User: My target is an Hpt domain-containing protein from Salinimonas: MSDTPITFNREGALQRLMNNETLLNRILEIFFGQAETRLSDIRQDIQQGRYSDAQATTHGLKGSAGEVGAERLHRCLGDLEKALKENSAQAEELYKVAVVEYQQFSQQAR

My starting binder is this nanobody: DVQLVESGGGLVQPGGSLRLSCAASESIADVFLLAWYRQGPGEQRELVAVIIGRTSTDYADSVKGRFTISRDNAKNMVYLLMSNLRPEDTAVYYCNRGSLEPWGQGTQVTVSS

In silico complex, binder last:
């Protein structure tokens, strides 16, 4: 696959599901039903200094982003997770980047 | 990377049952998608069963009603319970996170009388 992540690699996600379009649509529905709550929880945990809790939620969201083909979001969440593990001041900025990438993915995949 | 190791395959007669196991090297509690795939002789790999989040499952039509996927987050295990096995279920079975991890060696299931 490409070394350059894209906003929504629908074809890649579909191929991983053996071209099951109905399953992809169901997986996307479940992803969107959970993603905004998870992003809100991450924000609150960062604001309260609970970086370990934020990291755990980020790890889960990163995995699901990869599975649905949200490649740029997946990369941003990986960077955010690393920053959270290191208690880096960059975590707040990386969170904002992840929100932007989520919004772009949502516009393409919904 | 989460390493996923399949086991529990074997030789079984038609109509028999078998439980496959998939051991994860790390916690799977936060893993969104876990799936079993299979590849029969001369065939392309196909999706057999998927568990999405904690409880949502889906199955290939060819195995629906006969196979059950489950996860045990405490043990970091994914299972595939196969019942009423048929010769066409003969394949190497793999587990993965929607093909995002490297494929393991799989576990061979052979259904033959």
């Amino acid at each position: 696959m490409s070394d350059t992540p894209i906003t929504f690699n629908r074809e890649g996600a579909l191929q991983r599901l053996m071209n099951n379009e109905t399953l992809l649509n169901r997986i996307l529905e479940i992803f969107f039903g959970q993603a905004e709550t998870r992003l809100s929880d991450i924000r609150q945990d960062i604001q309260q200094g609970r970086y370990s809790d934020a990291q755990a939620t980020t790890h889960g969201l990163k995995g699901s982003a990869g599975e649905v083909g949200a490649e740029r979001l997946h990369r941003c969440l990986g960077d955010l997770e690393k920053a959270l593990k290191e208690n880096s001041a960059q975590a707040e900025e990386l969170y904002k980047v992840a929100v932007v990438e989520y919004q772009q993915f949502s516009q393409q995949a919904r | 990377d989460v390493q996923l190791v399949e086991s529990g395959g074997g030789l079984v007669q038609p109509g028999g049952s078998l439980r496959l196991s998939c051991a994860a090297s790390e916690s799977i509690a936060d893993v969104f998608l876990l799936a079993w795939y299979r590849q029969g002789p001369g065939e392309q790999r196909e999706l057999v069963a998927v568990i999405i989040g904690r409880t949502s499952t889906d199955y290939a039509d060819s195995v629906k009603g006969r196979f059950t996927i489950s996860r045990d987050n405490a043990k970091n295990m994914v299972y595939l319970l196969m019942s009423n096995l048929r010769p066409e279920d003969t394949a190497v079975y793999y587990c993965n996170r929607g093909s995002l991890e490297p494929w393991g060696q799989g576990t061979q299931v052979t259904v033959s009388s």

Where do they meet?

Model: On a mostly helical face of the target, where hydrophobic Leu23, Ile27, Ile30 and Phe31 lie alongside charged Arg16, Arg26 and Glu67. Numbering runs sequentially along each chain, without an antibody scheme. The structures are computed rather than measured, so every effect on binding is a prediction too.

User: In the binder's CDR2, Ser56 grazes target Arg26 and Ile30, and Thr57 makes a backbone hydrogen bond to Arg26. I'm tempted to drop the variant with serine 56 to tyrosine and threonine 57 to tryptophan. Would I miss a better binder?

Model: No, drop it; predicted binding declines against the baseline, meaning the best design so far. The variant has no reliable pose. Two aromatic side chains may crowd this edge, though neither can be blamed alone.

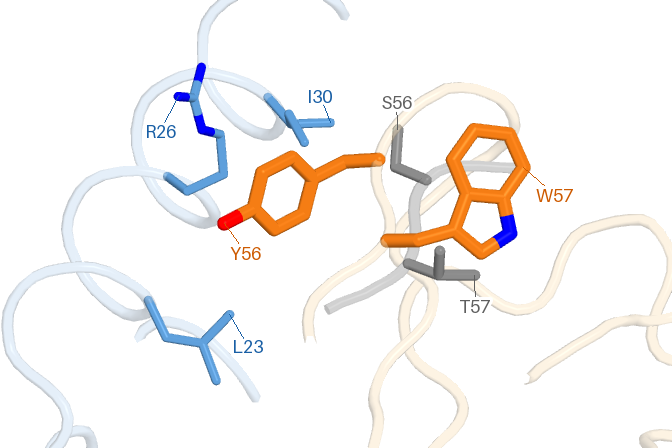
Serine 56 to tyrosine and threonine 57 to tryptophan, with old side chains gray, new ones orange, and target Leu23, Arg26 and Ile30 blue. Each close-up shows one of several predicted models, with close polar atoms joined by dashes; only those that persist from model to model count as bonds in the text.

User: Asp58 in CDR2 rests against target Leu23. Is aspartate 58 to glycine expected to enhance or reduce affinity?

Model: It is expected to reduce it. The binder's placement becomes uncertain, perhaps because glycine leaves no side chain to cover that leucine.

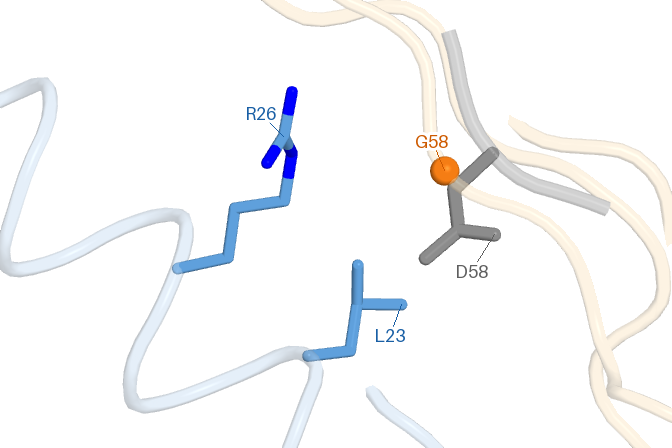
Aspartate 58 to glycine, beside target Leu23 and Arg26.

User: Phe32 in CDR1 contacts target Ile27, Ile30, Phe31, Ser64 and Glu67, while Ser99 in CDR3 meets target Arg16. If I introduce phenylalanine 32 to tyrosine and serine 99 to tryptophan, does binding go down?

Model: Yes, predicted binding drops sharply, and no dependable pose emerges. Burying a hydroxyl among hydrophobic residues could be costly, as could tryptophan's bulk.

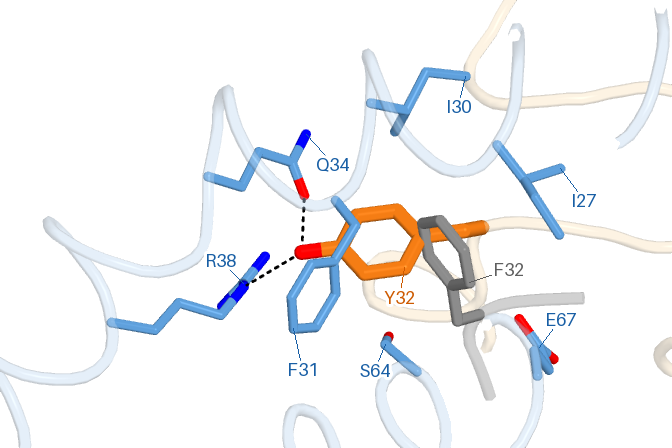
Phenylalanine 32 to tyrosine, among target Ile27, Ile30, Phe31 and Glu67.

User: Back at the binder's contact with target Leu23, does aspartate 58 to tryptophan cost us anything?

Model: No, it brings a large predicted gain and becomes the baseline. Trp58 still lies against Leu23, and its broad ring probably buries that leucine better than a carboxylate can. The gain comes even though binder Phe32 loses its packing on target Glu67, and binder Val50 leaves Leu23.

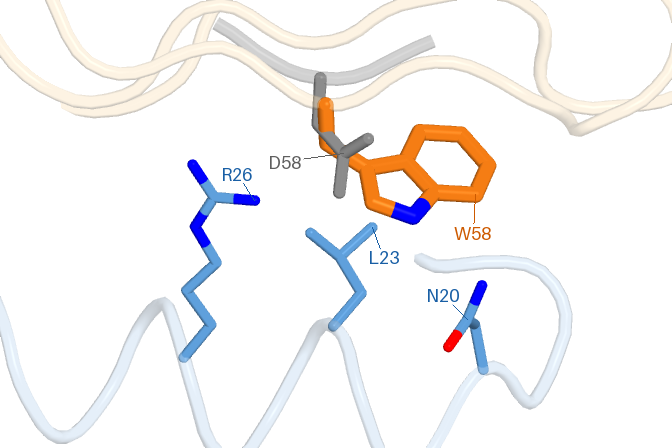
Aspartate 58 to tryptophan, near target Asn20, Leu23 and Arg26.

User: With Trp58 now on target Leu23, would skipping tryptophan 58 to alanine mean missing a better binder?

Model: No, skip it; computed binding falls steeply. There is no trustworthy pose, but the result fits a need for a large surface here, which a methyl group cannot supply.

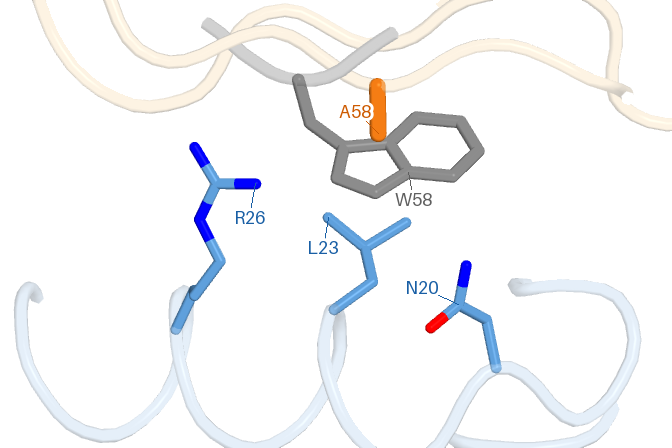
Tryptophan 58 to alanine, near target Asn20, Leu23 and Arg26.

User: Binder Ser56 only brushes target Ile30. Should serine 56 to isoleucine enhance or reduce affinity?

Model: The prediction is a reduction. Ile56 does settle against Ile30, but binder Leu33 loses its packing on target Glu67. The local gain may disturb the fit elsewhere.

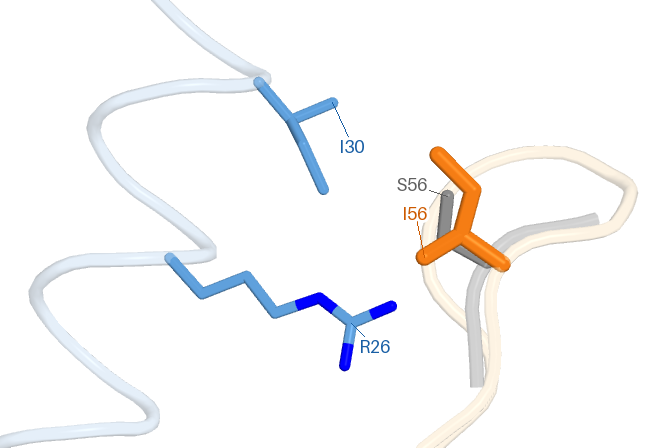
Serine 56 to isoleucine, beside target Arg26 and Ile30.

User: Leu33 in CDR1 touches target Ile27 and Glu67, with a backbone hydrogen bond to the latter. Arg97 in CDR3 forms a salt bridge with that glutamate. If I introduce leucine 33 to aspartate and arginine 97 to histidine, does binding go down?

Model: Yes, modelled binding drops a long way. Asp33 pairs with target Arg16 but puts its negative charge near Glu67, which His97 hardly reaches. Binder Phe32 regains packing on Glu67, yet repulsion and the lost contacts plausibly outweigh the gains.

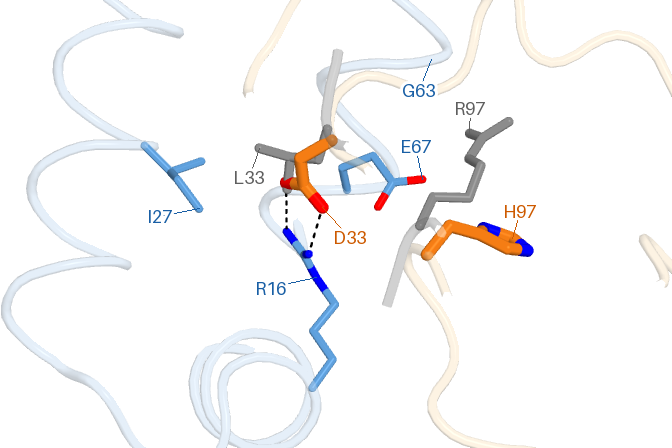
Leucine 33 to aspartate and arginine 97 to histidine, with target Arg16, Ile27 and Glu67.

User: Ile52 in CDR2 sits against target Ile27 and Ile30. Does isoleucine 52 to methionine cost us anything?

Model: Yes, a great deal of predicted binding is lost. Met52 keeps both contacts and adds target Leu23 and Arg26, so contacts alone don't explain it. A flexible chain may fit less well than a compact, branched one.

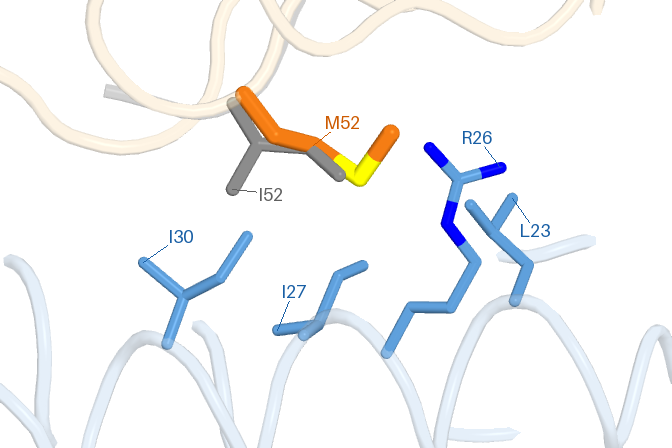
Isoleucine 52 to methionine, among target Leu23, Arg26, Ile27 and Ile30.

User: I'm tempted to drop isoleucine 52 to valine, at that same contact with target Ile27 and Ile30. Would I miss an improvement?

Model: No, predicted binding declines, though less than with methionine. Val52 touches both isoleucines and keeps the branch near the backbone, but with one carbon fewer it probably fills the space less fully.

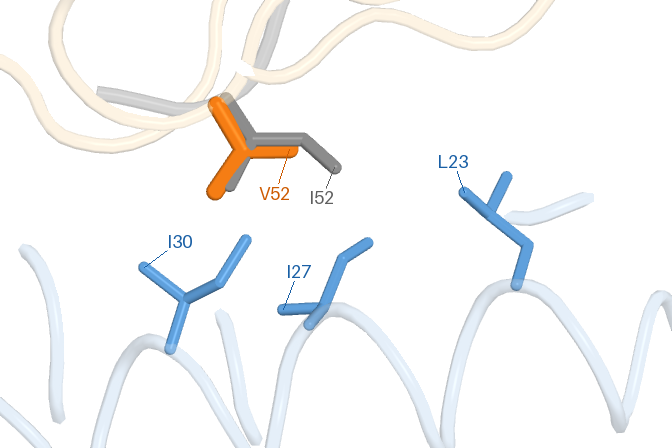
Isoleucine 52 to valine, beside target Leu23, Ile27 and Ile30.

User: Besides Ile52 on those target isoleucines, the binder has CDR3's Leu100 on target Arg16. Is isoleucine 52 to arginine with leucine 100 to glutamine expected to be enhancing or reducing?

Model: It is expected to be strongly reducing, with no clear binding arrangement. A charge entering the hydrophobic patch is a plausible cause, though this variant doesn't separate the edits.

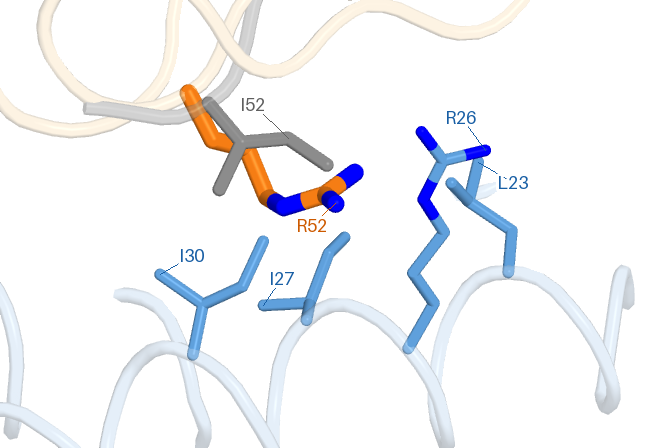
Isoleucine 52 to arginine, overlaid on the baseline's pose near target Leu23, Arg26, Ile27 and Ile30.

User: Binder Phe32 now nestles among target Ile27, Ile30, Phe31, Ser64 and Val68, with a backbone hydrogen bond to Glu67. If I introduce phenylalanine 32 to threonine, does binding go down?

Model: Yes, it is predicted to drop. Thr32 keeps only Ile30, and binder Leu33 lets go of target Glu67. New contacts, including a hydrogen bond from binder Glu26 to target His59, apparently cannot replace the ring's packing.

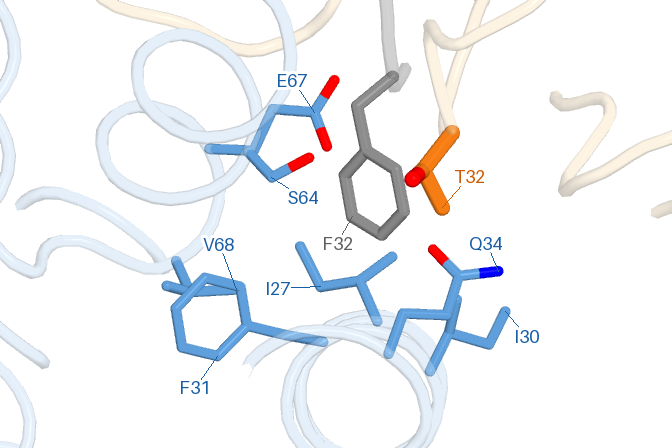
Phenylalanine 32 to threonine, among target Ile27, Ile30, Phe31, Ser64 and Val68.

User: Gly98 in CDR3 just skims target Arg16. Does glycine 98 to asparagine cost us any binding?

Model: No, it gains predicted binding and joins Trp58 in the baseline. Asn98 hydrogen-bonds to the backbone of target Glu67, which seems to outweigh losing the bond from framework Tyr37 to target Arg16's backbone.

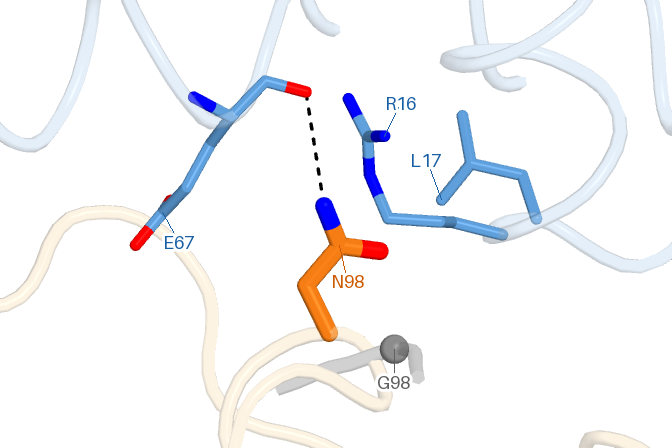
Glycine 98 to asparagine, near target Arg16, Leu17 and Glu67.

User: Binder Thr57 retains its backbone bond to target Arg26, and Arg97 its salt bridge to target Glu67. Would dropping threonine 57 to aspartate with arginine 97 to valine mean missing a better binder?

Model: No, drop it; computed binding declines. Asp57 preserves the backbone bond and binder Tyr37 recovers its own, but Val97 scarcely reaches Glu67. The missing salt bridge is a likely contributor, although that edit isn't isolated.

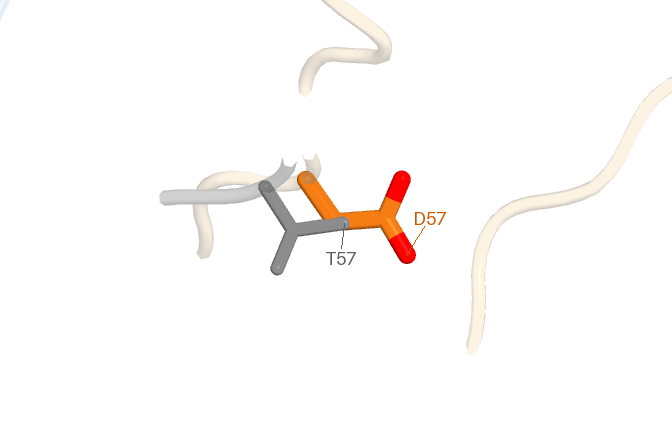
Threonine 57 to aspartate, with no target residue near enough to draw.

User: Binder Leu33 leans on target Ile27 and Glu67 and has its backbone bond to Glu67. Is leucine 33 to asparagine expected to enhance or reduce affinity?

Model: It is expected to reduce it greatly. Asn33 keeps the backbone bond and adds a hydrogen bond to Glu67, but loses the leucine's packing, while binder Leu100 leaves target Arg16. Hydrophobic cover appears more valuable here than another polar bond.

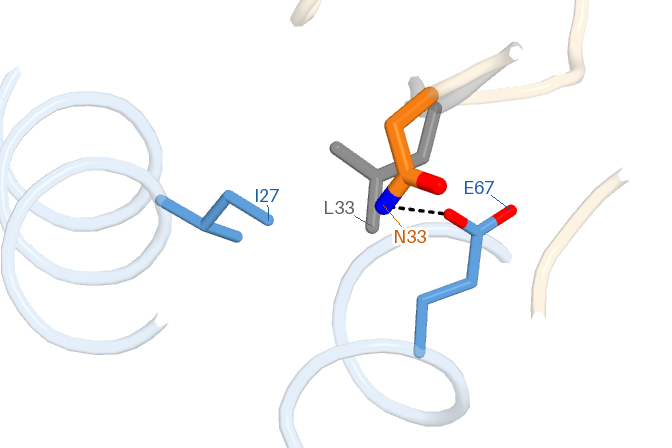
Leucine 33 to asparagine, beside target Ile27 and Glu67.

User: In this baseline, binder Ile52 touches target Arg26 as well as Ile27 and Ile30. If I introduce isoleucine 52 to methionine now, does binding go down?

Model: Yes, predicted binding again falls sharply. Met52 trades target Arg26 for Leu23, and binder Phe32 trades target Phe31 for Glu67. The longer chain may unsettle the neighbouring packing.

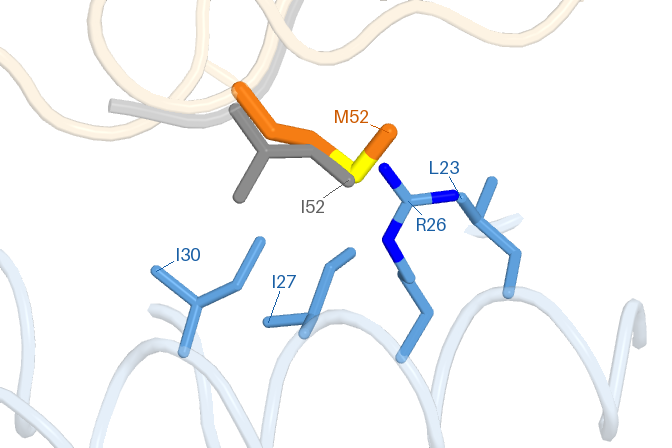
Isoleucine 52 to methionine, with target Leu23, Arg26, Ile27 and Ile30.

User: Binder Ile52 has those same partners, and Leu100 lies against target Arg16 and Glu67. Does isoleucine 52 to leucine with leucine 100 to aspartate cost us anything?

Model: Yes, the modelled loss is large. Leu52 keeps target Ile27 and Ile30, Asp100 only grazes Arg16, and binder Leu33 loses its hold on Ile27 and Glu67. Altered branching at 52, a negative charge in the vicinity of Glu67, or both could be responsible.

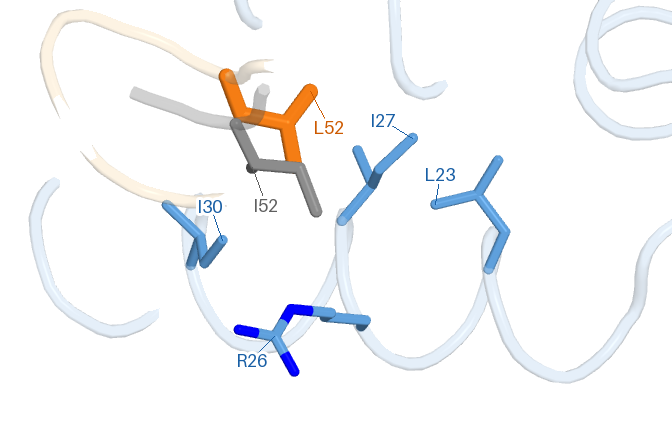
Isoleucine 52 to leucine, among target Leu23, Arg26, Ile27 and Ile30.

User: I'm tempted to skip leucine 100 to glutamine alone, at that contact with target Arg16 and Glu67. Would I miss a better binder?

Model: No, it is predicted to bind about the same, so the baseline stays. Gln100 only brushes Glu67, suggesting that the leucine's packing matters little. That also points to Arg52 as the trouble in the earlier pairing, albeit on a different baseline.

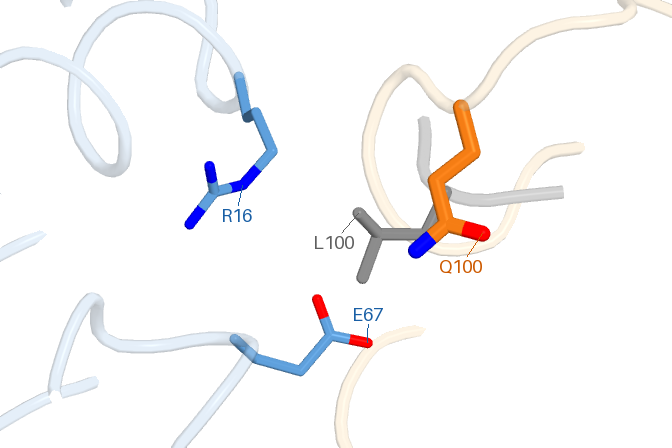
Leucine 100 to glutamine, near target Arg16 and Glu67.

User: Binder Ser99 lightly touches target Arg16, while Leu100 meets both Arg16 and Glu67. Is serine 99 to asparagine with leucine 100 to arginine expected to be enhancing or reducing?

Model: It is expected to be enhancing, and both edits enter the baseline. Arg100 forms a salt bridge with Glu67 despite sitting near positive Arg16, and Asn99 skims target Gln15, Arg16 and Met18. Binder Asn98 gains a hydrogen bond to Glu67, though Leu33 loses its backbone bond there and Phe32 leaves target Ile27. Better polar pairing around Glu67 may explain the gain, but neither edit can take sole credit.

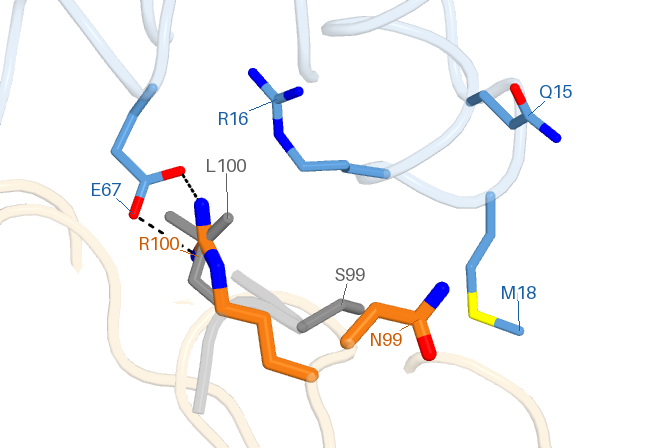
Leucine 100 to arginine and serine 99 to asparagine, with target Gln15, Arg16, Met18 and Glu67.

User: Binder Phe32 now contacts target Ile30, Ser64 and Glu67, and Trp58 covers target Asn20 and Leu23. If I introduce phenylalanine 32 to isoleucine and tryptophan 58 to leucine, does binding go down?

Model: Yes, predicted binding drops heavily. Ile32 reaches target Ile27, Ile30, Phe31 and Ser64, with a backbone bond to Glu67, but Leu58 keeps only Leu23. Binder Ser56 and Thr57 also lose their contacts with target Ile30 and Arg26. Despite new polar contacts from CDR1, the smaller side chains may leave CDR2 poorly seated.

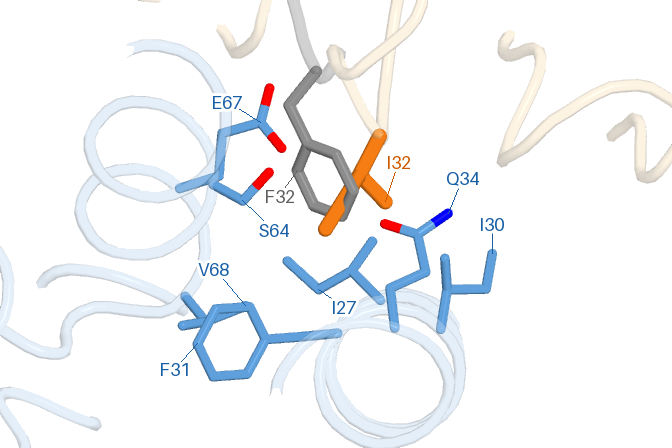
Phenylalanine 32 to isoleucine, among target Ile27, Ile30, Phe31, Ser64 and Glu67.

User: Which design comes out best overall?

Model: The one carrying aspartate 58 to tryptophan, glycine 98 to asparagine, serine 99 to asparagine and leucine 100 to arginine. It is predicted to bind far better than the start, with a confidently modelled interface.

Its sequence is: DVQLVESGGGLVQPGGSLRLSCAASESIADVFLLAWYRQGPGEQRELVAVIIGRTSTWYADSVKGRFTISRDNAKNMVYLLMSNLRPEDTAVYYCNRNNREPWGQGTQVTVSS

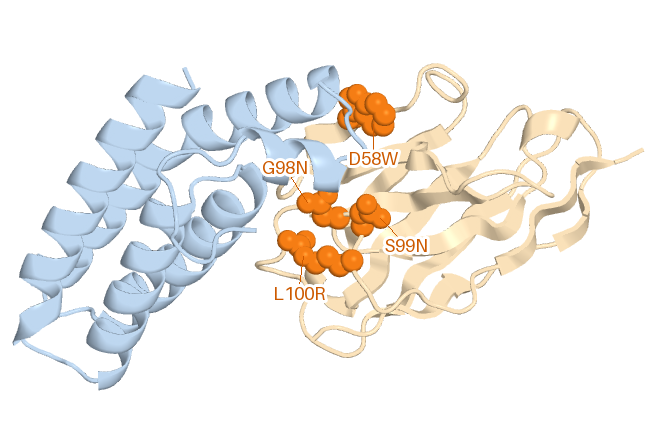
The whole final complex, with the target pale blue, the binder pale orange and the side chains that differ from the start as orange spheres.

User: So what does this target want from a binder?

Model: The predictions favor well-fitted hydrophobic cover over target Leu23, Ile27 and Ile30. On the binder, that means a broad tryptophan at 58, a compact, branched isoleucine at 52, phenylalanine at 32 and leucine at 33. Around target Glu67 they favor hydrogen bonding and positive charge from CDR3: Asn98, and Arg100 together with Asn99. Binder Arg97 seems worth keeping, though it is only replaced alongside other edits.

They argue against shrinking binder position 58, reshaping 52, enlarging 56, or putting polar side chains at 32 and 33. Acidic residues near target Glu67 also look unfavorable, on the evidence of paired edits. Extra contacts alone don't ensure better predicted binding, especially when the existing packing is disturbed.